Mutating a minibinder against a Strongyloides DUF1768 protein

The starting design was a 65-residue helical minibinder, set against a DUF1768 domain-containing protein from Strongyloides (possibly just one domain of it). All structures and binding outcomes here were predicted by modelling, not measured.

Target sequence: MQTCKSYTIVNGDYVIFKGKVSQLSNFFEKKFYDEDGTQFLTMEHFFQYKKAIFFNDTATAHRILKAPTALAVKRLARQIRNYNDDEWNMVREEITYKGLIMKFQDPELRAYLKKCYLCGNKPKYFIENSGHPFWGANIRNISSNIIYNQIRGQNKLGVLMNRLARQLFLSR

Starting binder: MKKKLLKIQKKKKFSPKNKKIFNEFIKTASPKSLKAAFFLFKYNPKMTSKRMISIIEYLMKFDKK

In silico complex, binder last:
Amino acid sequence: MQTCKSYTIVNGDYVIFKGKVSQLSNFFEKKFYDEDGTQFLTMEHFFQYKKAIFFNDTATAHRILKAPTALAVKRLARQIRNYNDDEWNMVREEITYKGLIMKFQDPELRAYLKKCYLCGNKPKYFIENSGHPFWGANIRNISSNIIYNQIRGQNKLGVLMNRLARQLFLSR
Amino acid sequence: MKKKLLKIQKKKKFSPKNKKIFNEFIKTASPKSLKAAFFLFKYNPKMTSKRMISIIEYLMKFDKK
Repeated sequence: MQTCKSYTIVNGDYVIFKGKVSQLSNFFEKKFYDEDGTQFLTMEHFFQYKKAIFFNDTATAHRILKAPTALAVKRLARQIRNYNDDEWNMVREEITYKGLIMKFQDPELRAYLKKCYLCGNKPKYFIENSGHPFWGANIRNISSNIIYNQIRGQNKLGVLMNRLARQLFLSR
Repeated sequence: MKKKLLKIQKKKKFSPKNKKIFNEFIKTASPKSLKAAFFLFKYNPKMTSKRMISIIEYLMKFDKK
């Protein structure tokens, strides 16, 4: 029986990650806080909470905060009232970026992000190999020579993580 | 984006309170929030003034550090 494998690997110019035990994953469990002091167990909690609030579904937003896992959050997120894809798509990238800022204020996670980003003393490019067509990529052989413009998926999470890492570790 | 948002504001009826909220957003919001609001309102021309203010308040809170 094949088990789903979580990982973070460095291959050439890329940091490729997948799964909830990778600290880079939106499903990684380590609590963090927004500016109001609201606690989130994972980026998925943050993302879906902010979505529920965006659509004025405070009841579902509060249930999301209490959810014990990112999987439970995904199930609750299907119940968000007044959801409109065209509206959400206009803000979801910046919402995710704000969450990444908050998540990586944690000193251990920030140090991990820096270690990955500057592995081999050269800035890396992040790839979430989740198979998601917008947020991630679909790479069959992560040990192969990776040619970025040939990978499937928009890798928007990776792009946002690179934006954050540049801001944190390369700006003066 | 500020001039484009002012045009949208003038086409809709807002209460004096909500007009003040809209004007504060235009004055203080980040460029990314101004852009997001503009395209949200442009691509959803039937959006109510109430929904517009809800989105504005969300984006203003989001812009807080």

The binder sat mainly on its third and fourth helices. From helix 3, Lys32 paired with target Glu94, and Leu40 lay against target Glu87 and Met90. Helix 4 placed Arg51, Ile55 and Tyr58 around target Phe54, while the binder's tail reached target Glu35 and Lys98. Below, residues belong to the binder unless marked as the target's.

1. The first mutant combined p.Leu40His, p.Tyr43Met, p.Phe62Gln and p.Lys64Arg. Leu40 had touched target Glu87 and Met90, Phe62 target Glu94, Ile95 and Lys98, and the Lys64 backbone target Lys98; Tyr43 had no regular partner. The set was predicted to be strongly affinity-reducing. No reliable pose emerged. Making two hydrophobic contacts polar may have hurt, but no mutation was isolated.

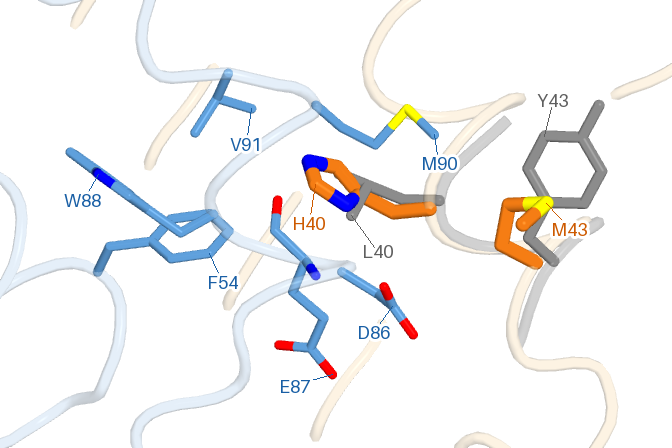
Here p.Leu40His and p.Tyr43Met are overlaid on the earlier pose, with old side chains gray, new ones orange and target residues, including Glu87 and Met90, blue. The close-ups each come from a single predicted structure, whose polar contacts are dashed; a bond that most other predictions lack is treated as absent in the text.

2. In helix 3, p.Ala36Leu replaced a methyl group that only grazed target Met90 and Val91. Under this mutation, predicted binding was strongly favoured. Leu36 rested on target Val91 and Glu94, Leu40 reached target Phe54 and Tyr43 hydrogen-bonded to target Asp86, although Met47 left target Glu87. Leucine probably filled a gap that alanine could not span. This became the best design so far.

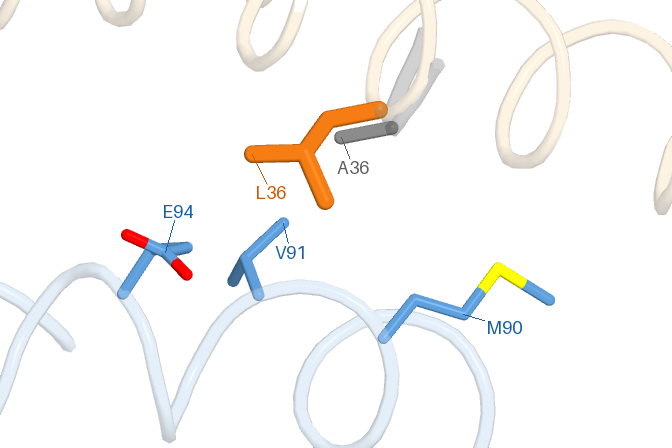
The p.Ala36Leu site is shown with target Met90, Val91 and Glu94.

3. In helix 4, p.Ile55Phe changed a residue lying against target Phe54. The predicted result was a large loss of affinity. The binder could no longer be placed with confidence, so contacts offered no explanation; perhaps the ring was too bulky for the space.

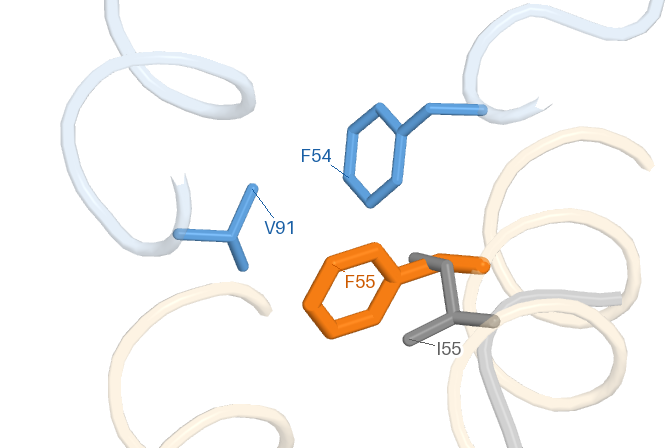
Target Phe54 and Val91 appear beside p.Ile55Phe.

4. Next, p.Ser54Ala removed a hydroxyl that hydrogen-bonded to target Asn56. The modelled outcome for engagement of the target was a large loss. Ala54 made no lasting contact, suggesting that this small polar link helped hold helix 4 in position.

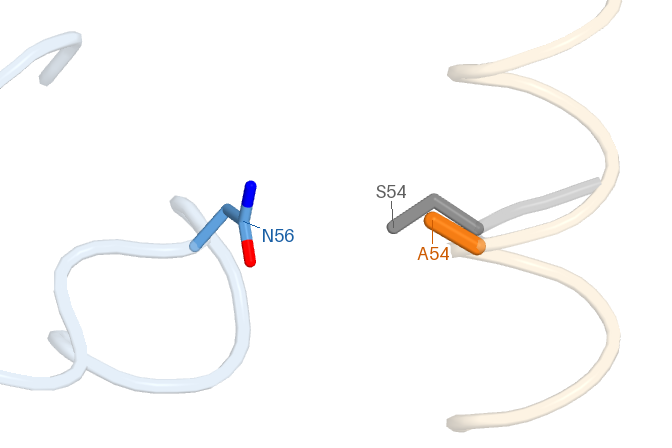
The p.Ser54Ala site is drawn with target Asn56.

5. The mutation p.Tyr58Ile replaced a ring that touched target Ile53, Phe54 and Ile95 and hydrogen-bonded to the backbone of target Lys50. It was computed to be sharply affinity-reducing. Ile58 kept target Ile53 and Phe54 but lost the other two partners. Ser54 also lost its bond to target Asn56, while Asn44 met target Glu87. The shorter, branched side chain probably underfilled the site.

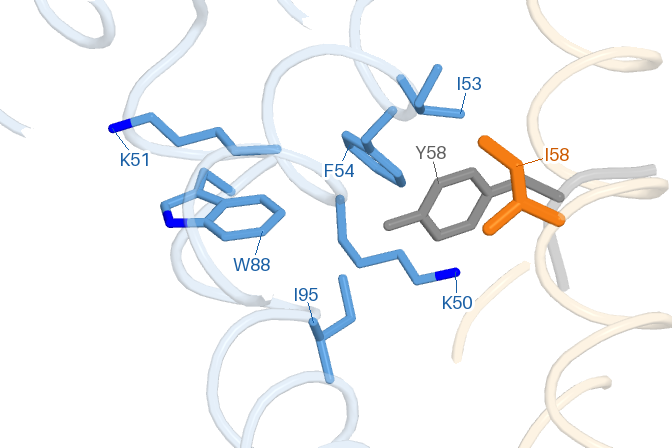
This view shows p.Tyr58Ile with target Lys50, Ile53, Phe54 and Ile95.

6. This mutant carried p.Gln9Ala, p.Tyr43Leu, p.Glu57Lys and p.Phe62Tyr. Gln9 and Glu57 had no stable partners, Tyr43 touched target Asp86 and Met90, and Phe62 touched target Lys50, Ile95 and Lys98. With these changes, predicted binding was heavily disfavoured. Leu43 added target Glu87 but lost the hydrogen bond to target Asp86. Tyr62 hydrogen-bonded to target Glu94 and left target Lys50 and Ile95. Either trade could have been costly, though the four effects could not be separated.

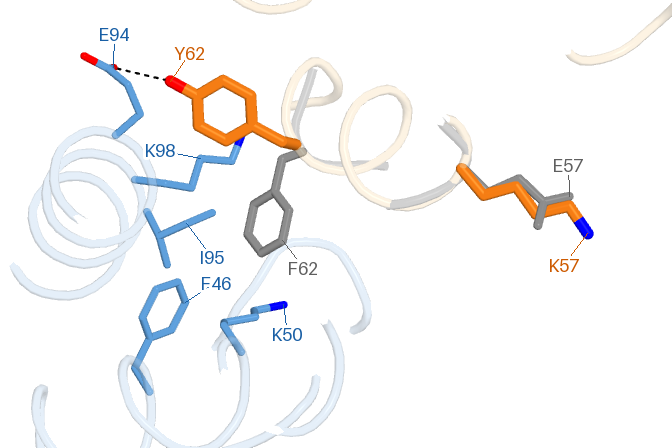
Both p.Phe62Tyr and p.Glu57Lys are shown, with target Lys50, Glu94, Ile95 and Lys98.

7. With p.Tyr58Phe, the ring beside target Ile53, Phe54 and Ile95 lost the hydroxyl that bonded to the backbone of target Lys50. The prediction was a gain of affinity. Phe58 kept all three hydrophobic partners. Leu40 gained target Val91 and Met47 regained target Glu87, while Tyr43 left target Asp86. The ring was apparently what mattered, and the hydroxyl's bond may not have repaid the cost of shedding water. This mutation was carried forward.

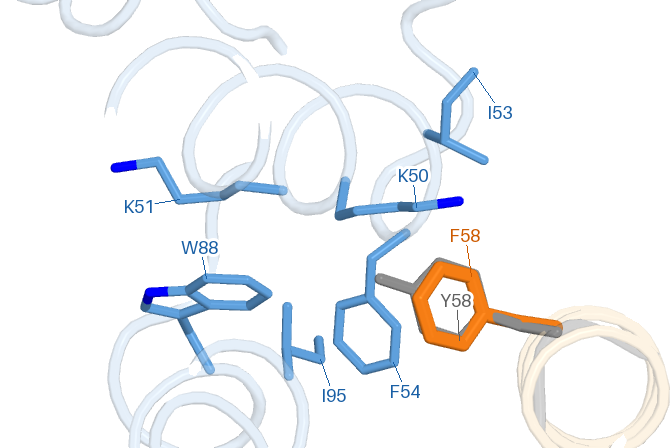
Target Lys50, Ile53, Phe54 and Ile95 are drawn around p.Tyr58Phe.

8. The next mutant joined p.Leu40Phe, p.Tyr43Leu, p.Phe58His and p.Lys64Arg. Leu40 had contacted target Phe54, Glu87, Met90 and Val91, Tyr43 target Met90, and Phe58 its three hydrophobic partners; Lys64 only brushed target Glu35 and Lys98. The expected effect on engagement was a large loss. No dependable pose was found. A polar histidine in a greasy site was one plausible cause among several.

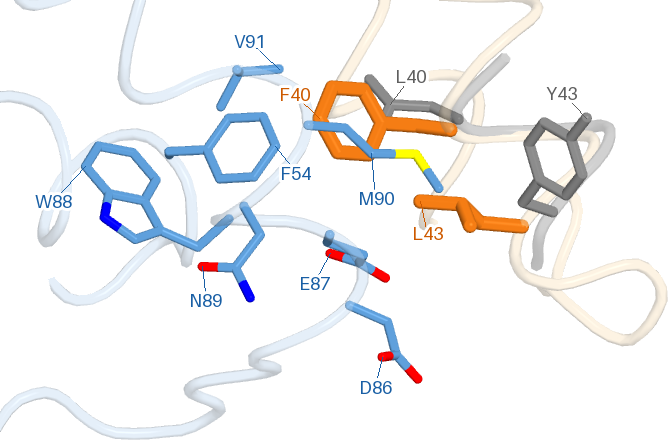
Overlaid on the earlier pose, p.Leu40Phe and p.Tyr43Leu appear with target Phe54, Glu87, Met90 and Val91.

9. The mutation p.Arg51Gln replaced a residue that both salt-bridged to target Glu87 and hydrogen-bonded to the backbone of target Phe54. It was predicted to be strongly affinity-reducing. The binder's placement became uncertain. Glutamine, shorter and uncharged, presumably could not tie those two parts of the target together.

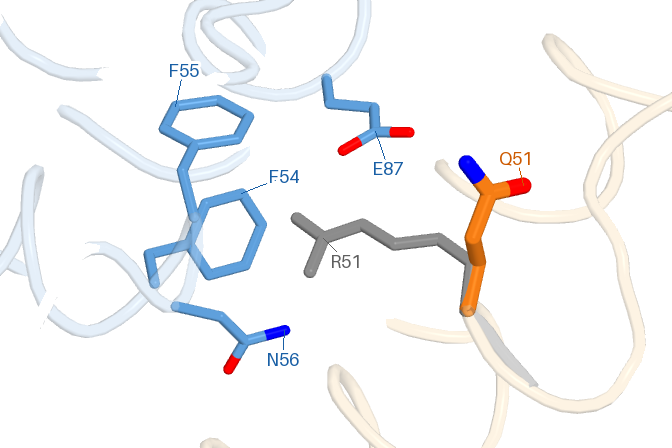
Here p.Arg51Gln is superimposed on the earlier pose, with target Phe54, Asn56 and Glu87.

10. In the loop after helix 3, p.Asn44Arg changed a residue that skimmed target Asn84, Asp86, Glu87 and Met90. Under this mutation, modelled binding was disfavoured. Arg44 nevertheless formed a hydrogen bond to target Asn84 and a salt bridge to target Glu87. Those contacts did not explain the loss, though competition with Arg51 for the same carboxylate was possible.

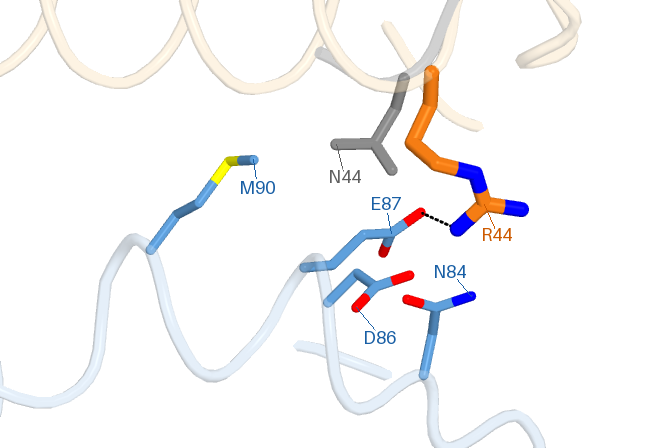
The p.Asn44Arg site is shown with target Asn84, Asp86, Glu87 and Met90.

11. At the same position, p.Asn44Lys put lysine in place of that lightly touching asparagine. The predicted outcome was a loss of affinity. Lys44 paired with target Glu87, and Met47 lost its contact there. With both basic residues, an extra salt bridge seemingly failed to repay the cost of desolvating and ordering a long side chain.

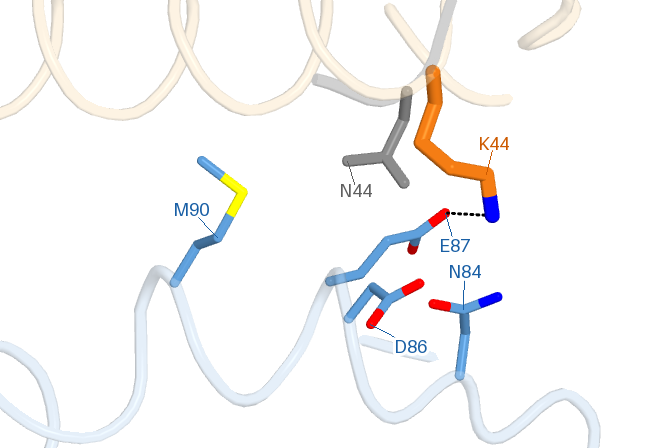
Target Asn84, Asp86, Glu87 and Met90 accompany p.Asn44Lys.

12. This mutant combined p.Thr28Ile, p.Lys61Glu, p.Phe62Leu and p.Lys65Ile. Thr28 had no consistent partner, Lys61 salt-bridged to target Asp36, Phe62 touched target Ile95 and Lys98, and Lys65 hardly reached target Glu35. The computed outcome for engagement was an improvement. Ile65 nestled against target Glu35, Phe46, Lys98, Ile101 and Met102, and Phe58 gained target Lys50. Ile28 stayed unengaged, Leu62 kept only target Lys98, Glu61 sat near the like charges of target Glu35 and Asp36, and Lys32 lost its salt bridge. The new hydrophobic packing may have outweighed these costs, although this mutant alone could not assign credit. All four mutations were kept.

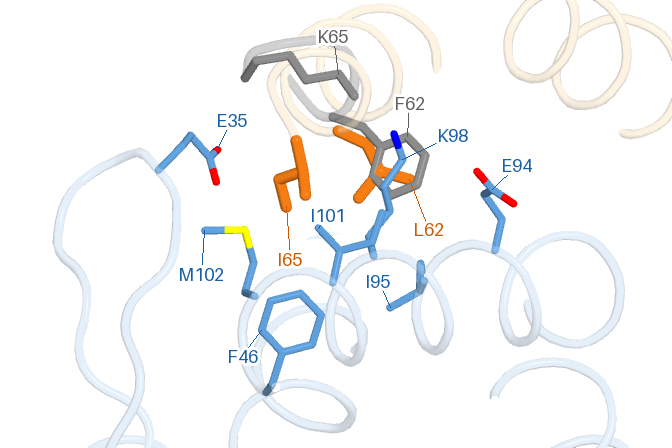
This view shows p.Lys65Ile and p.Phe62Leu with target Phe46, Lys98, Ile101 and Met102.

13. Next came p.Arg51His, p.Ser54Tyr, p.Leu62Tyr and p.Ile65Gln. Arg51 had linked target Phe54 and Glu87, Ser54 bonded to target Asn56, Leu62 touched target Lys98, and Ile65 covered the patch around target Phe46. Together they were predicted to be severely affinity-reducing. No trustworthy pose resulted. Earlier single mutations made positions 51 and 54 likely suspects, without clearing the other two.

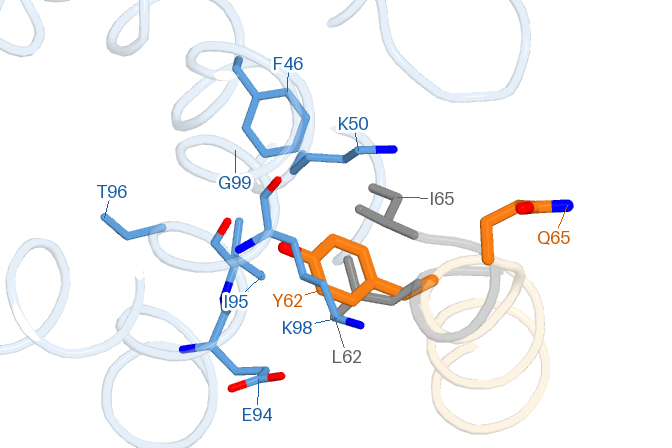
Laid onto the earlier pose, p.Ile65Gln and p.Leu62Tyr appear with target Phe46, Ile95 and Lys98.

14. The loop mutation p.Met47Tyr replaced a side chain resting on target Glu87. Predicted binding was essentially unaffected. Tyr47 kept that contact and added a hydrogen bond to the same residue, which perhaps only replaced one with water. The best design so far retained Met47.

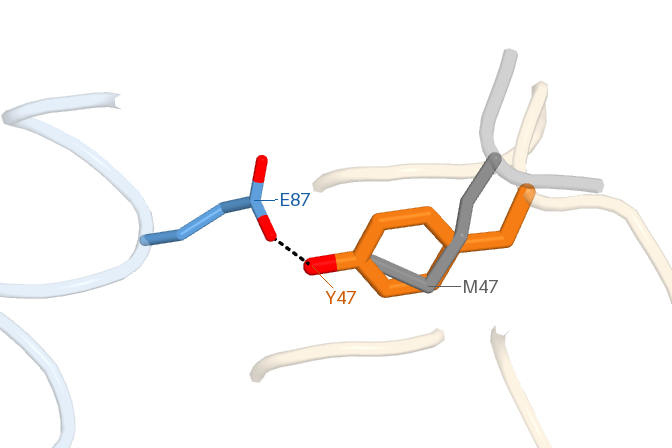
The p.Met47Tyr site is drawn with target Glu87.

15. At the C terminus, p.Ile65Trp enlarged the residue touching target Glu35, Phe46, Lys98, Ile101 and Met102. The prediction was a loss of affinity. Trp65 added target Asp34 and Lys50 but gave up target Ile101. The large ring probably fitted the hydrophobic patch less well and spilled toward its charged rim.

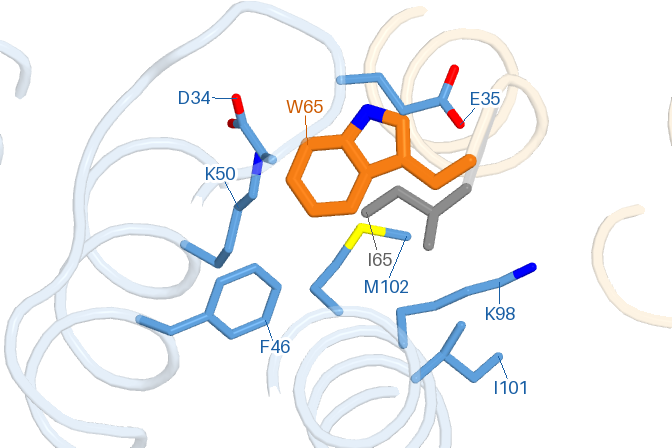
Target Asp34, Phe46, Lys50, Ile101 and Met102 are shown around p.Ile65Trp.

16. Another mutant carried p.Leu40Phe, p.Asn44Phe, p.Ile55Met and p.Glu61Tyr. Leu40 had touched target Glu87, Met90 and Val91, Asn44 grazed target Asn84, Asp86 and Glu87, Ile55 met target Phe54, and Glu61 lay near target Glu35 and Asp36. The modelled effect on engagement was a large loss. Phe40 added target Phe54, Met55 kept it, Phe44 lay on target Asp86, Glu87 and Met90, and Tyr61 hydrogen-bonded to target Asp34 and Lys50. However, Leu36, Met47 and Phe58 lost target Glu94, Glu87 and Lys50, respectively. The combined bulk may have disturbed the existing fit.

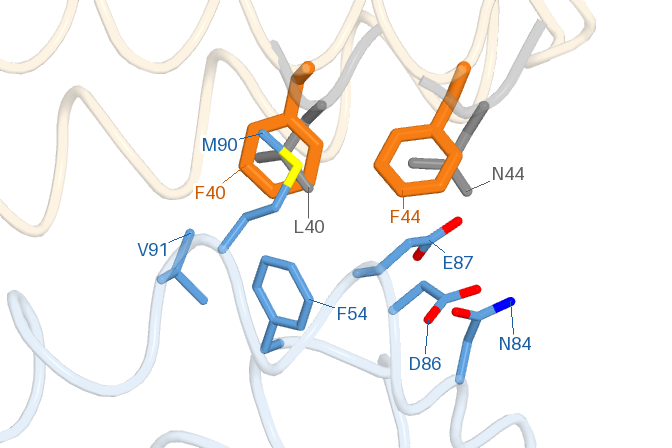
Both p.Leu40Phe and p.Asn44Phe are drawn with target Phe54, Asp86, Glu87 and Met90.

17. The mutation p.Ile65Lys restored the original residue where isoleucine had covered target Phe46, Ile101, Met102 and their neighbours. It was predicted to be affinity-reducing. Lys65 merely brushed target Glu35 and Lys98. This reversal isolated position 65, supporting the inference that its hydrophobic packing contributed to the gain in mutant 12.

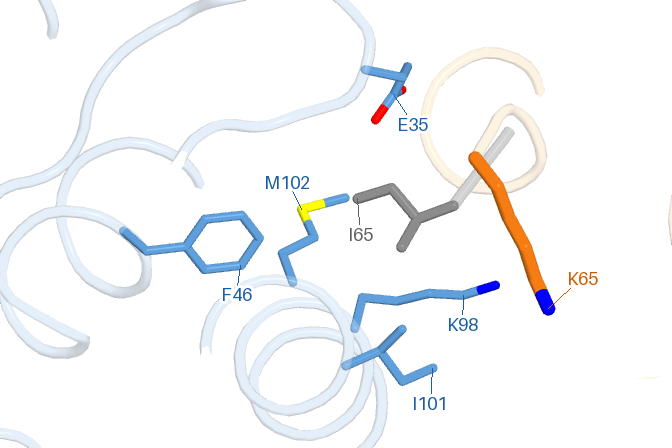
The p.Ile65Lys site appears with target Glu35, Phe46, Lys98, Ile101 and Met102.

The best design overall was mutant 12, carrying p.Thr28Ile, p.Ala36Leu, p.Tyr58Phe, p.Lys61Glu, p.Phe62Leu and p.Lys65Ile. It had a confidently modelled interface and was predicted to bind far better than the start.

Final binder: MKKKLLKIQKKKKFSPKNKKIFNEFIKIASPKSLKLAFFLFKYNPKMTSKRMISIIEFLMELDKI

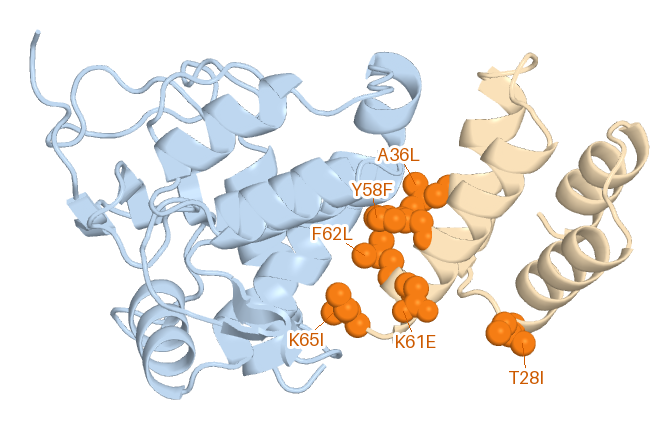
The whole final complex shows the target in pale blue and the binder in pale orange, with side chains that differ from the start as orange spheres.

For this target, the predictions favour well-fitted hydrophobic side chains: leucine at binder position 36 near target Val91 and Glu94, isoleucine at 55 and phenylalanine at 58 around target Phe54, and isoleucine at 65 against target Phe46, Ile101 and Met102. They also favour two polar anchors, Arg51 linking target Glu87 to the target Phe54 backbone, and Ser54 bonding to target Asn56. Leu40 looks worth keeping, though it was only changed in combinations, while position 47 accepts methionine or tyrosine.

The predictions argue against a basic residue at 44, phenylalanine at 55, isoleucine at 58, and lysine or tryptophan at 65. Extra salt bridges, hydrogen bonds or bulk did not reliably raise predicted affinity, so they are best not bought at the expense of the existing packing or either anchor.